# Side-chain swaps in a minibinder against a DUF3783 protein

## The starting design

The target was the DUF3783 domain-containing protein of Candidatus Colimorpha enterica, possibly a single domain of it, and the binder was an 88-residue helical miniprotein. All structures and outcomes here were computed, and none rests on a binding measurement.

Target: MEKPKILCYGMKEVPSGLAAVAKKLGAVCRAVPEEEYGMPVAASAAGLPAMKKPEGSISEPFLVFVSFPEGALDLCLAAMRKNGVLPGVLKSVLTQYNAVWTPVRLCAELCRERAMAVG

Starting binder: MTLRERVIAELKRMMDELLKIQPRIRRSGNKEVTRMSHNLYLKMVILLYMVEGSEDDSDEAVEALMKRFNYKQIQKEYEFLRKFAAEQ

Predicted starting complex, target first:
């Protein structure tokens, strides 16, 4: 069984509060270095090397949740809320549809979705 | 066609087809096979990334990537899923 992962984009280091929540859930946190921003999120999740310089940047930090079992993501999110970890941070789950996107593309989509959802 | 070109073309064809058959797989109600189809797509993305991104495009380098990322298993799982979907 693959361990769940949390990829942290737009952050130099994993925030200590997030690391603490992840540890309790058996998940691994990783602050994705900027040299990986030119590769698909799925490739970073798999630990593959960067082969192409990024073209562009992300506008704000966000998280990508990988391989969380049923219910485990809800527990993670609840623990983050309880402990005040990264309130309001953009969040995504790695899916077959966004797996091919770079984090630059994914960030733009998350921002667009948030804007569309604002009443 | 070089080996690299053939592998890229085959991966892209399988990825396109996999996305097309997934609704039939999902409608089957078989959660294990549905999860297998999603995981297979991710495996294909990963191998495609490595093959397209590698500057060494020799047959030997491509073969090494195919072995490392278990291309034969990817093909086997793909053929299983095609058959499964056709029976739905």
């Amino acid at each position: 069984m693959e361990k769940p992962k949390i990829l942290c984009y737009g952050m130099k280091e994993v925030p200590s509060g997030l690391a603490a929540v992840a540890k309790k859930l058996g998940a691994v946190c990783r602050a994705v270095p900027e040299e990986e921003y030119g590769m698909p999120v799925a490739a970073s999740a798999a630990g593959l090397p960067a082969m192409k310089k990024p073209e562009g940047s992300i506008s704000e930090p966000f998280l990508v949740f990988v391989s969380f079992p049923e219910g485990a993501l809800d527990l993670c999110l609840a623990a983050m809320r309880k402990n005040g970890v990264l309130p309001g941070v953009l969040k995504s789950v790695l899916t077959q549809y966004n797996a091919v996107w770079t984090p630059v593309r994914l960030c733009a989509e998350l921002c667009r979705e948030r804007a569309m959802a604002v009443g | 066609m070089t080996l690299r070109e053939r592998v890229i073309a085959e991966l892209k064809r399988m990825m396109d087809e996999l996305l097309k058959i997934q609704p039939r797989i999902r409608r089957s109600g078989n959660k294990e096979v549905t999860r297998m189809s999603h995981n297979l797509y991710l495996k294909m993305v990963i191998l495609l990334y490595m093959v397209e991104g590698s500057e060494d495009d020799s047959d030997e380098a491509v073969e090494a990537l195919m072995k490392r990322f278990n291309y034969k298993q990817i093909q086997k799982e793909y053929e299983f899923l095609r058959k499964f979907a056709a029976e739905q």

The binder sat against the target mainly through helix 2. There Tyr41 touched target Gln96, Val45 touched target Val100, Ile46 lay against target Ala46 and Leu48, and Met50 against target Leu48 and Met51. Binder Tyr49 spread across target Met39, Pro40, Ala43, Leu48 and Met51 and hydrogen-bonded to the backbone of target Pro49 and Met51. From helix 1, Gln22 hydrogen-bonded to target Gln96; from helix 3, Phe69 reached target Leu48.

Each trial altered the current lead, the best design so far, and was compared with it. Swapped residues always belong to the binder.

## Trial 1: Met50 to Asp

Swapping Met50 to Asp in helix 2 sharply decreased predicted affinity. Methionine had covered target Leu48 and Met51, whereas the variant could not be docked reliably. A short, charged side chain probably suited this greasy surface poorly.

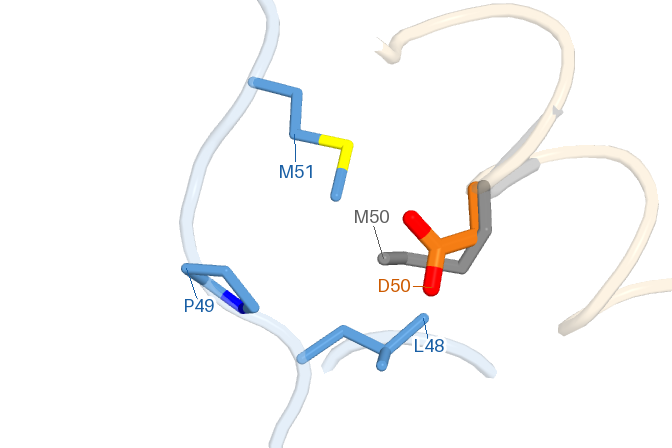
Met50 to Asp near target Leu48, Pro49 and Met51, with the old side chain gray, the new one orange and target residues blue. Throughout, dashed lines are the polar contacts of just the one model drawn; the text follows the consensus of the predictions, so the two can differ.

## Trial 2: Gly53 to Met

With Gly53 to Met, further along helix 2, the design ranked worse. Glycine had only grazed target Met51, while methionine pressed against both Met51 and Lys52. The added contact brought no benefit, perhaps because it crowded the edge of the site.

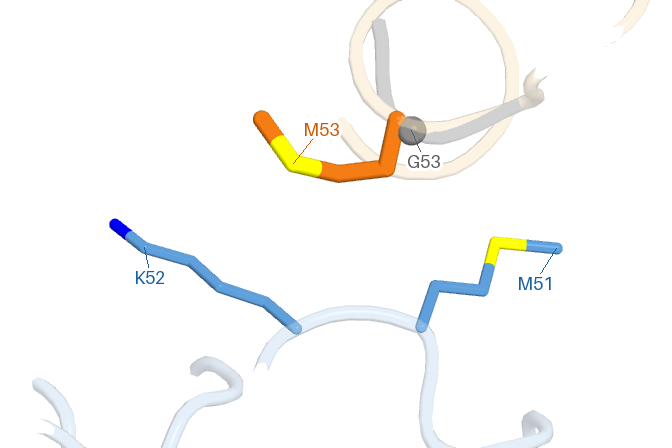
Gly53 to Met beside target Met51 and Lys52.

## Trial 3: Gln22 to His

Gln22 to His, in helix 1, increased predicted affinity and gave a new lead. Histidine kept the hydrogen bond to target Gln96 and also rested against that residue, as a flat, polar ring can. Elsewhere, binder Leu19 met target Tyr97, binder His38 met target Thr95, and binder Lys31 formed a salt bridge with target Glu70. The benefit may therefore have been spread across the interface.

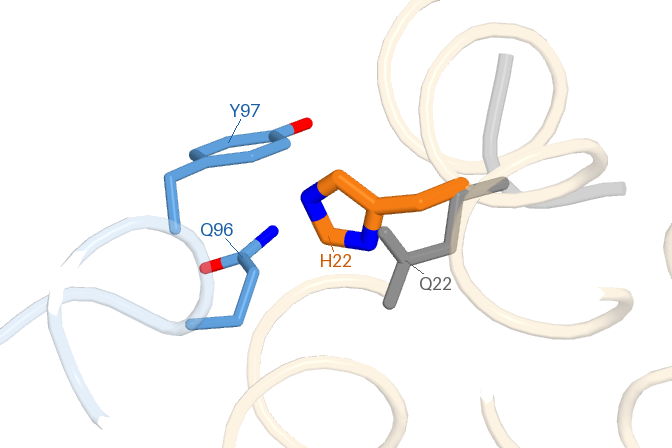
Gln22 to His with target Gln96 and Tyr97.

## Trial 4: Lys31 to Asn

Lys31 to Asn, in helix 2, left predicted affinity about the same, and the lead stood. Asparagine gave up the salt bridge to target Glu70 and found no lasting partner. The bridge apparently contributed little, as is common for charge pairs exposed to water.

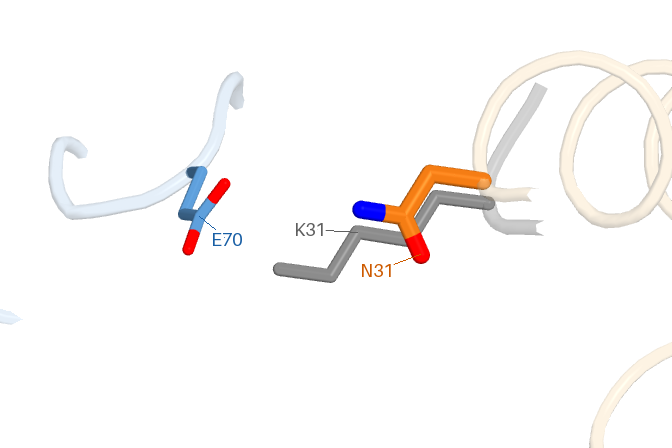
Lys31 to Asn near target Glu70.

## Trial 5: Val45 to Arg

The swap of Val45 to Arg, in the middle of helix 2, ranked far worse. Valine had nestled against target Val100, but with arginine no trustworthy binding arrangement emerged. This nonpolar spot probably could not accommodate a long, charged side chain.

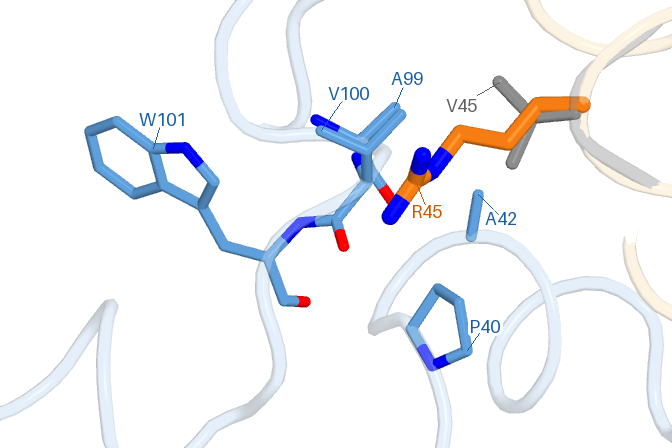
Val45 to Arg, with the variant laid onto the earlier design's pose, near target Pro40, Ala42, Ala99, Val100 and Trp101.

## Trial 6: Ile46 to Pro

Ile46 to Pro, in helix 2, ranked better and was carried forward. Isoleucine had touched target Ala46 and Leu48; proline kept only Ala46, while neighbouring binder Val45 gained target Ala42. Proline usually disturbs a helix, and the contacts do not fully explain the result. Its compact ring may have let the helix settle closer.

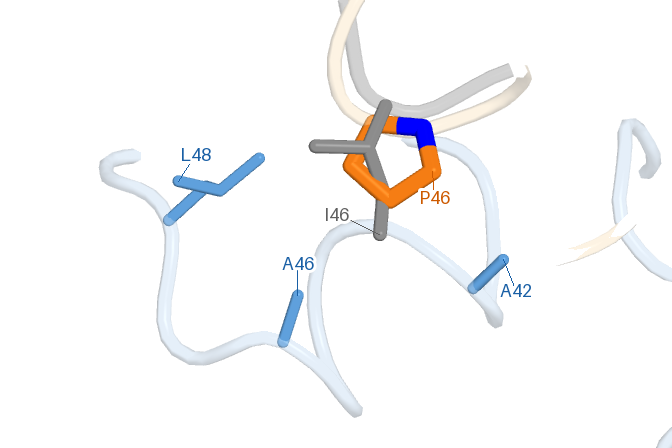
Ile46 to Pro facing target Ala42, Ala46 and Leu48.

## Trial 7: Leu19 to Asn and His38 to Phe

Together, Leu19 to Asn in helix 1 and His38 to Phe in helix 2 caused a large decrease in predicted affinity. Leucine had lain against target Gln96 and Tyr97, whereas asparagine only hydrogen-bonded to Gln96. Histidine had touched target Thr95 and hydrogen-bonded to Gln96; phenylalanine covered target Leu94, Thr95 and Gln96 but could not make that bond. Binder Val45 also lost target Ala99. Either swap could have been responsible.

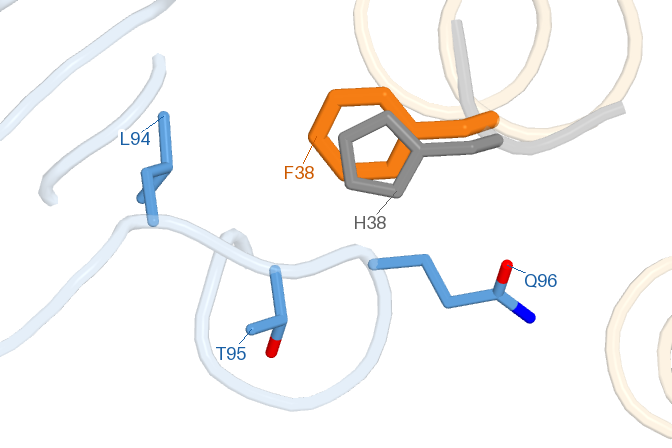
His38 to Phe against target Leu94, Thr95 and Gln96.

## Trial 8: Pro46 to Phe and Arg68 to Lys

Predicted affinity decreased when Pro46 to Phe in helix 2 was paired with Arg68 to Lys in helix 3. Phenylalanine reached beyond target Ala46 to Ala42 and Leu48, while lysine lost arginine's faint contact with Leu48. Binder Leu42 also parted from target Leu94, and binder Val45 from target Ala42 and Ala99. The large ring may have propped the helix away, though this trial alone could not separate the swaps.

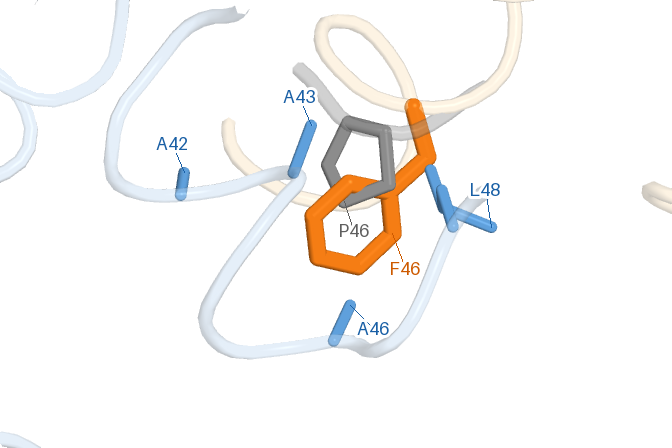
Pro46 to Phe among target Ala42, Ala43, Ala46 and Leu48.

## Trial 9: Phe69 to His

The design carrying Phe69 to His in helix 3 ranked worse. Phenylalanine had leaned on target Leu48, but histidine held no consistent contact. A smaller, more polar ring was probably a poorer partner for leucine.

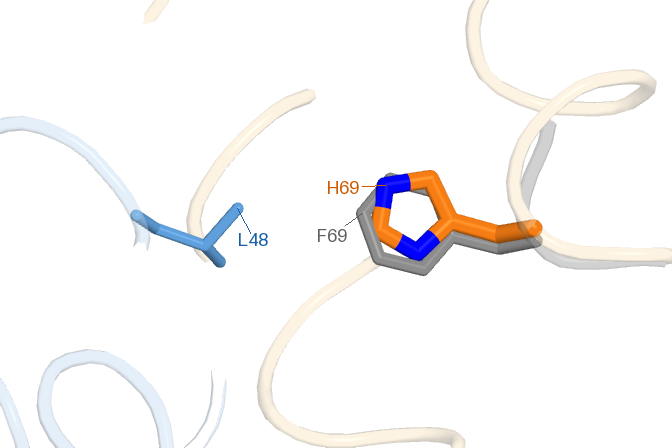
Phe69 to His near target Leu48.

## Trial 10: Arg35 to Lys and Tyr41 to Phe

Arg35 to Lys with Tyr41 to Phe, both in helix 2, ranked about level with the current lead and was not kept. Neither residue at position 35 engaged the target steadily. Phenylalanine lay against target Gln96 as tyrosine had, suggesting that the hydroxyl was dispensable.

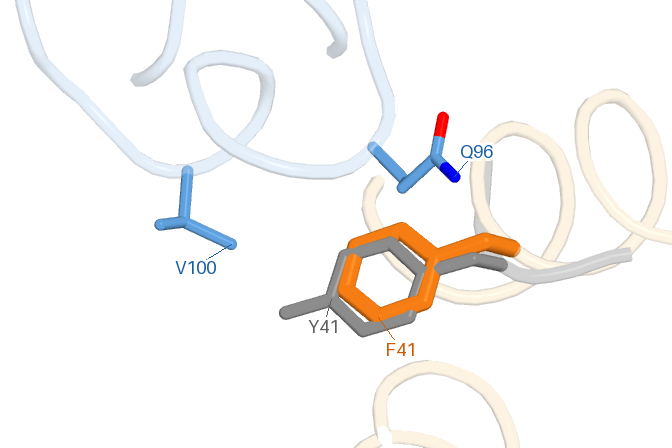
Tyr41 to Phe beside target Gln96 and Val100.

## Trial 11: Arg68 to Lys

On its own, Arg68 to Lys in helix 3 left predicted affinity essentially unchanged, and the lead stayed. Only a glancing contact with target Leu48 disappeared. This pointed to Pro46 to Phe as the likely cause of the decrease in trial 8.

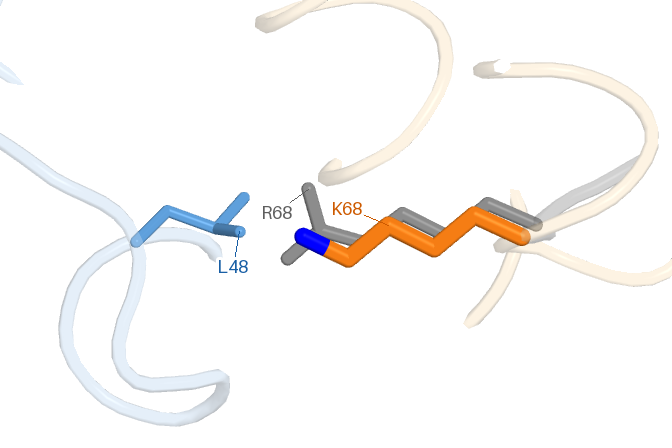
Arg68 to Lys near target Leu48.

## Trial 12: Leu42 to Ala

Predicted affinity decreased steeply with Leu42 to Ala in helix 2. Leucine had met target Leu94, which alanine no longer reached. Binder His38 shifted its packing from target Thr95 to Gln96, and binder Val45 gained target Pro40, but these changes evidently did not compensate. The short side chain probably left a hydrophobic gap.

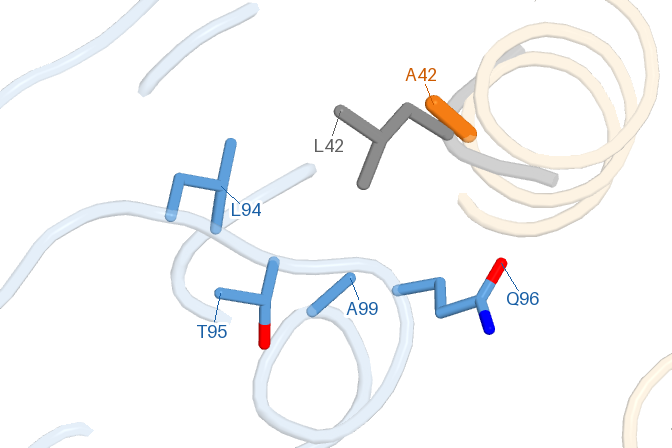
Leu42 to Ala facing target Leu94, Thr95, Gln96 and Ala99.

## Trial 13: Leu42 to Ile and Ile74 to Met

Combining Leu42 to Ile in helix 2 with Ile74 to Met in helix 4 increased predicted affinity, and both swaps entered the lead. Isoleucine kept target Leu94 and added Thr95 and Gln96. Binder His38, Val45 and Pro46 gained packing against target Gln96, Pro40 and Ala42, respectively. Position 74 made no lasting target contact with either residue. A closer fit at position 42 was plausible, but neither swap was tested alone.

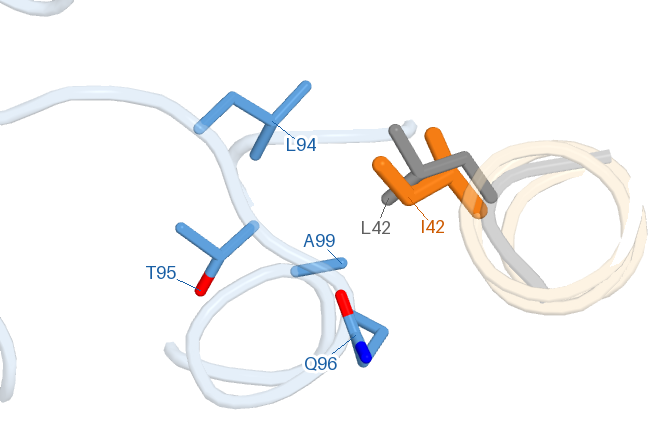
Leu42 to Ile against target Leu94, Thr95, Gln96 and Ala99.

## Trial 14: Phe69 to Val

Phe69 to Val, in helix 3, decreased predicted affinity. Valine fell short of target Leu48, and although binder Pro46 picked up that residue, binder Tyr49 lost both it and the hydrogen bond to the backbone of target Pro49. Taken with the histidine result, this suggested that position 69 needed reach as well as nonpolar character.

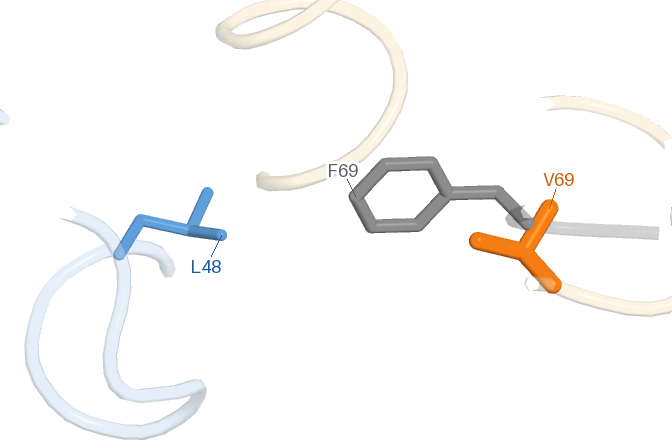
Phe69 to Val near target Leu48.

## Trial 15: Met15 to Asp and Phe69 to Met

The pair of Met15 to Asp in helix 1 and Phe69 to Met in helix 3 ranked much worse. Aspartate lost a slight contact with target Val100, while the new methionine preserved the contact with target Leu48. Such small changes do not explain the drop. A charge at position 15 may have disturbed the binder's own core, but neither swap was isolated.

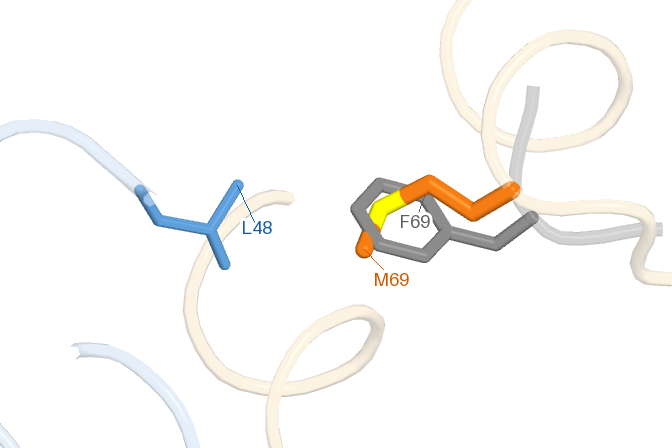
Phe69 to Met beside target Leu48.

## Trial 16: Leu19 to Ile and Tyr49 to Leu

A large decrease in predicted affinity followed Leu19 to Ile in helix 1 with Tyr49 to Leu in helix 2. Isoleucine retained target Gln96 and Tyr97. Leucine at position 49 kept only target Pro40, giving up tyrosine's broad coverage and backbone hydrogen bonds, and binder Val45 lost target Pro40, Ala99 and Val100. New contacts from binder Lys31, His38 and Pro46 did not make up for this. Losing the tyrosine was the likelier cause, though the swaps were not separated.

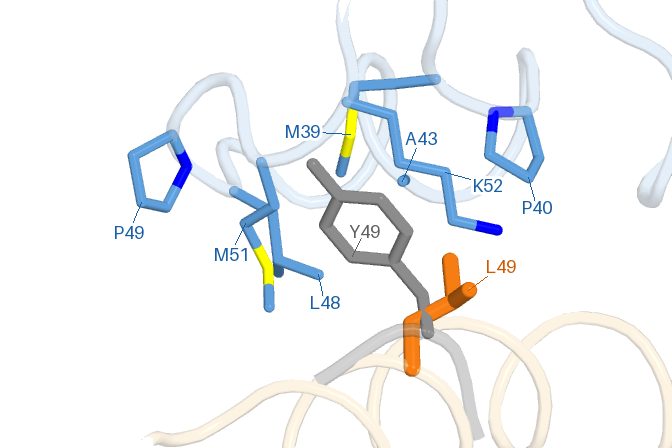
Tyr49 to Leu with target Met39, Pro40, Ala43, Leu48, Pro49, Met51 and Lys52.

## Trial 17: His38 to Lys and Ile42 to Leu

His38 to Lys plus Ile42 to Leu, both in helix 2, made no clear difference to predicted affinity, so the lead was retained. Lysine still touched target Gln96 but lost the hydrogen bond and target Thr95. Leucine kept only target Leu94, and binder Pro46 lost target Ala42. These lost contacts seemed to matter little, which cautioned against crediting Ile42 alone for trial 13.

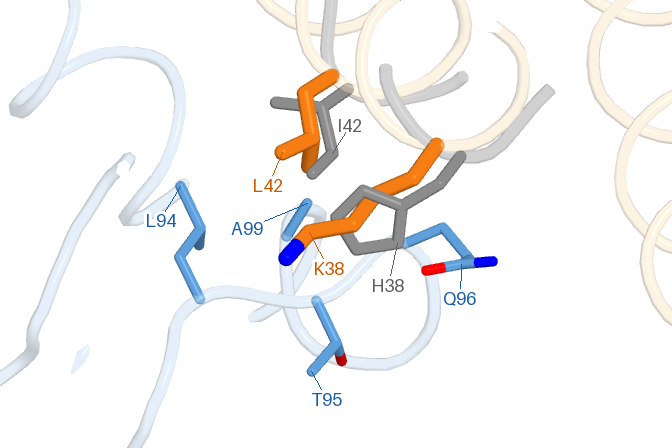
Ile42 to Leu and His38 to Lys near target Leu94, Thr95, Gln96 and Ala99.

## Trial 18: Leu19 to Thr and Ile42 to Thr

With Leu19 to Thr in helix 1 and Ile42 to Thr in helix 2, the design ranked far worse. Thr19 merely brushed target Tyr97, where leucine had lain against Gln96 and Tyr97. Thr42 lost target Leu94 and only skimmed target Ala42, Thr95, Gln96 and Ala99, and binder His38 stopped packing against Gln96. Both swaps made a hydrophobic side chain smaller and more polar, so either or both may have loosened the fit.

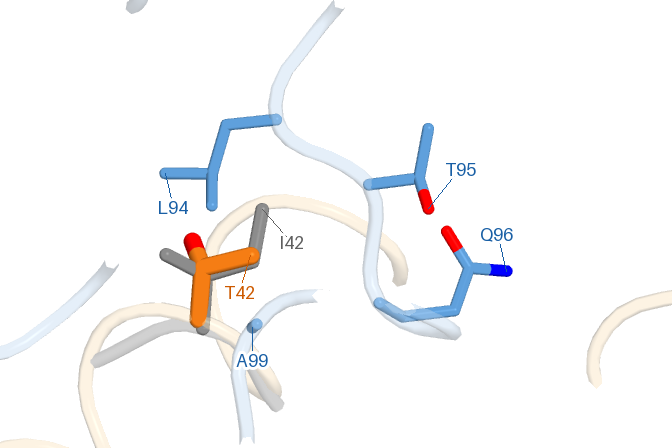
Ile42 to Thr facing target Leu94, Thr95, Gln96 and Ala99.

## The final design

The best design came from trial 13 and carried Gln22 to His, Ile46 to Pro, Leu42 to Ile and Ile74 to Met. It ranked far better than the start, with a confidently predicted interface.

Final binder: MTLRERVIAELKRMMDELLKIHPRIRRSGNKEVTRMSHNLYIKMVPLLYMVEGSEDDSDEAVEALMKRFNYKQMQKEYEFLRKFAAEQ

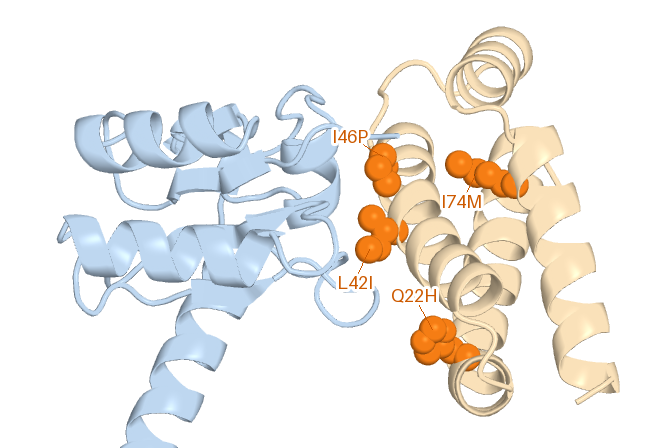
The whole final complex, with the target pale blue, the binder pale orange and side chains that differ from the start as orange spheres.

## What this target wants

The predictions favored a largely nonpolar face on binder helix 2: leucine or isoleucine at position 42 against target Leu94, compact Val45 against target Val100, and small Pro46 against target Ala42 and Ala46. Around target Leu48 and Met51, they favored binder Met50 and Phe69 and, on evidence from a paired swap, Tyr49 with its backbone hydrogen bonds.

Near target Gln96 and Tyr97, they favored binder His22 and probably a sizeable hydrophobic residue at position 19. Binder positions 31, 35, 38, 41 and 68 tolerated some substitution.

The changes to avoid, by these predictions, were charge at binder positions 45 and 50, added bulk at 53 and probably 46, and smaller or more polar side chains at 42 and 69.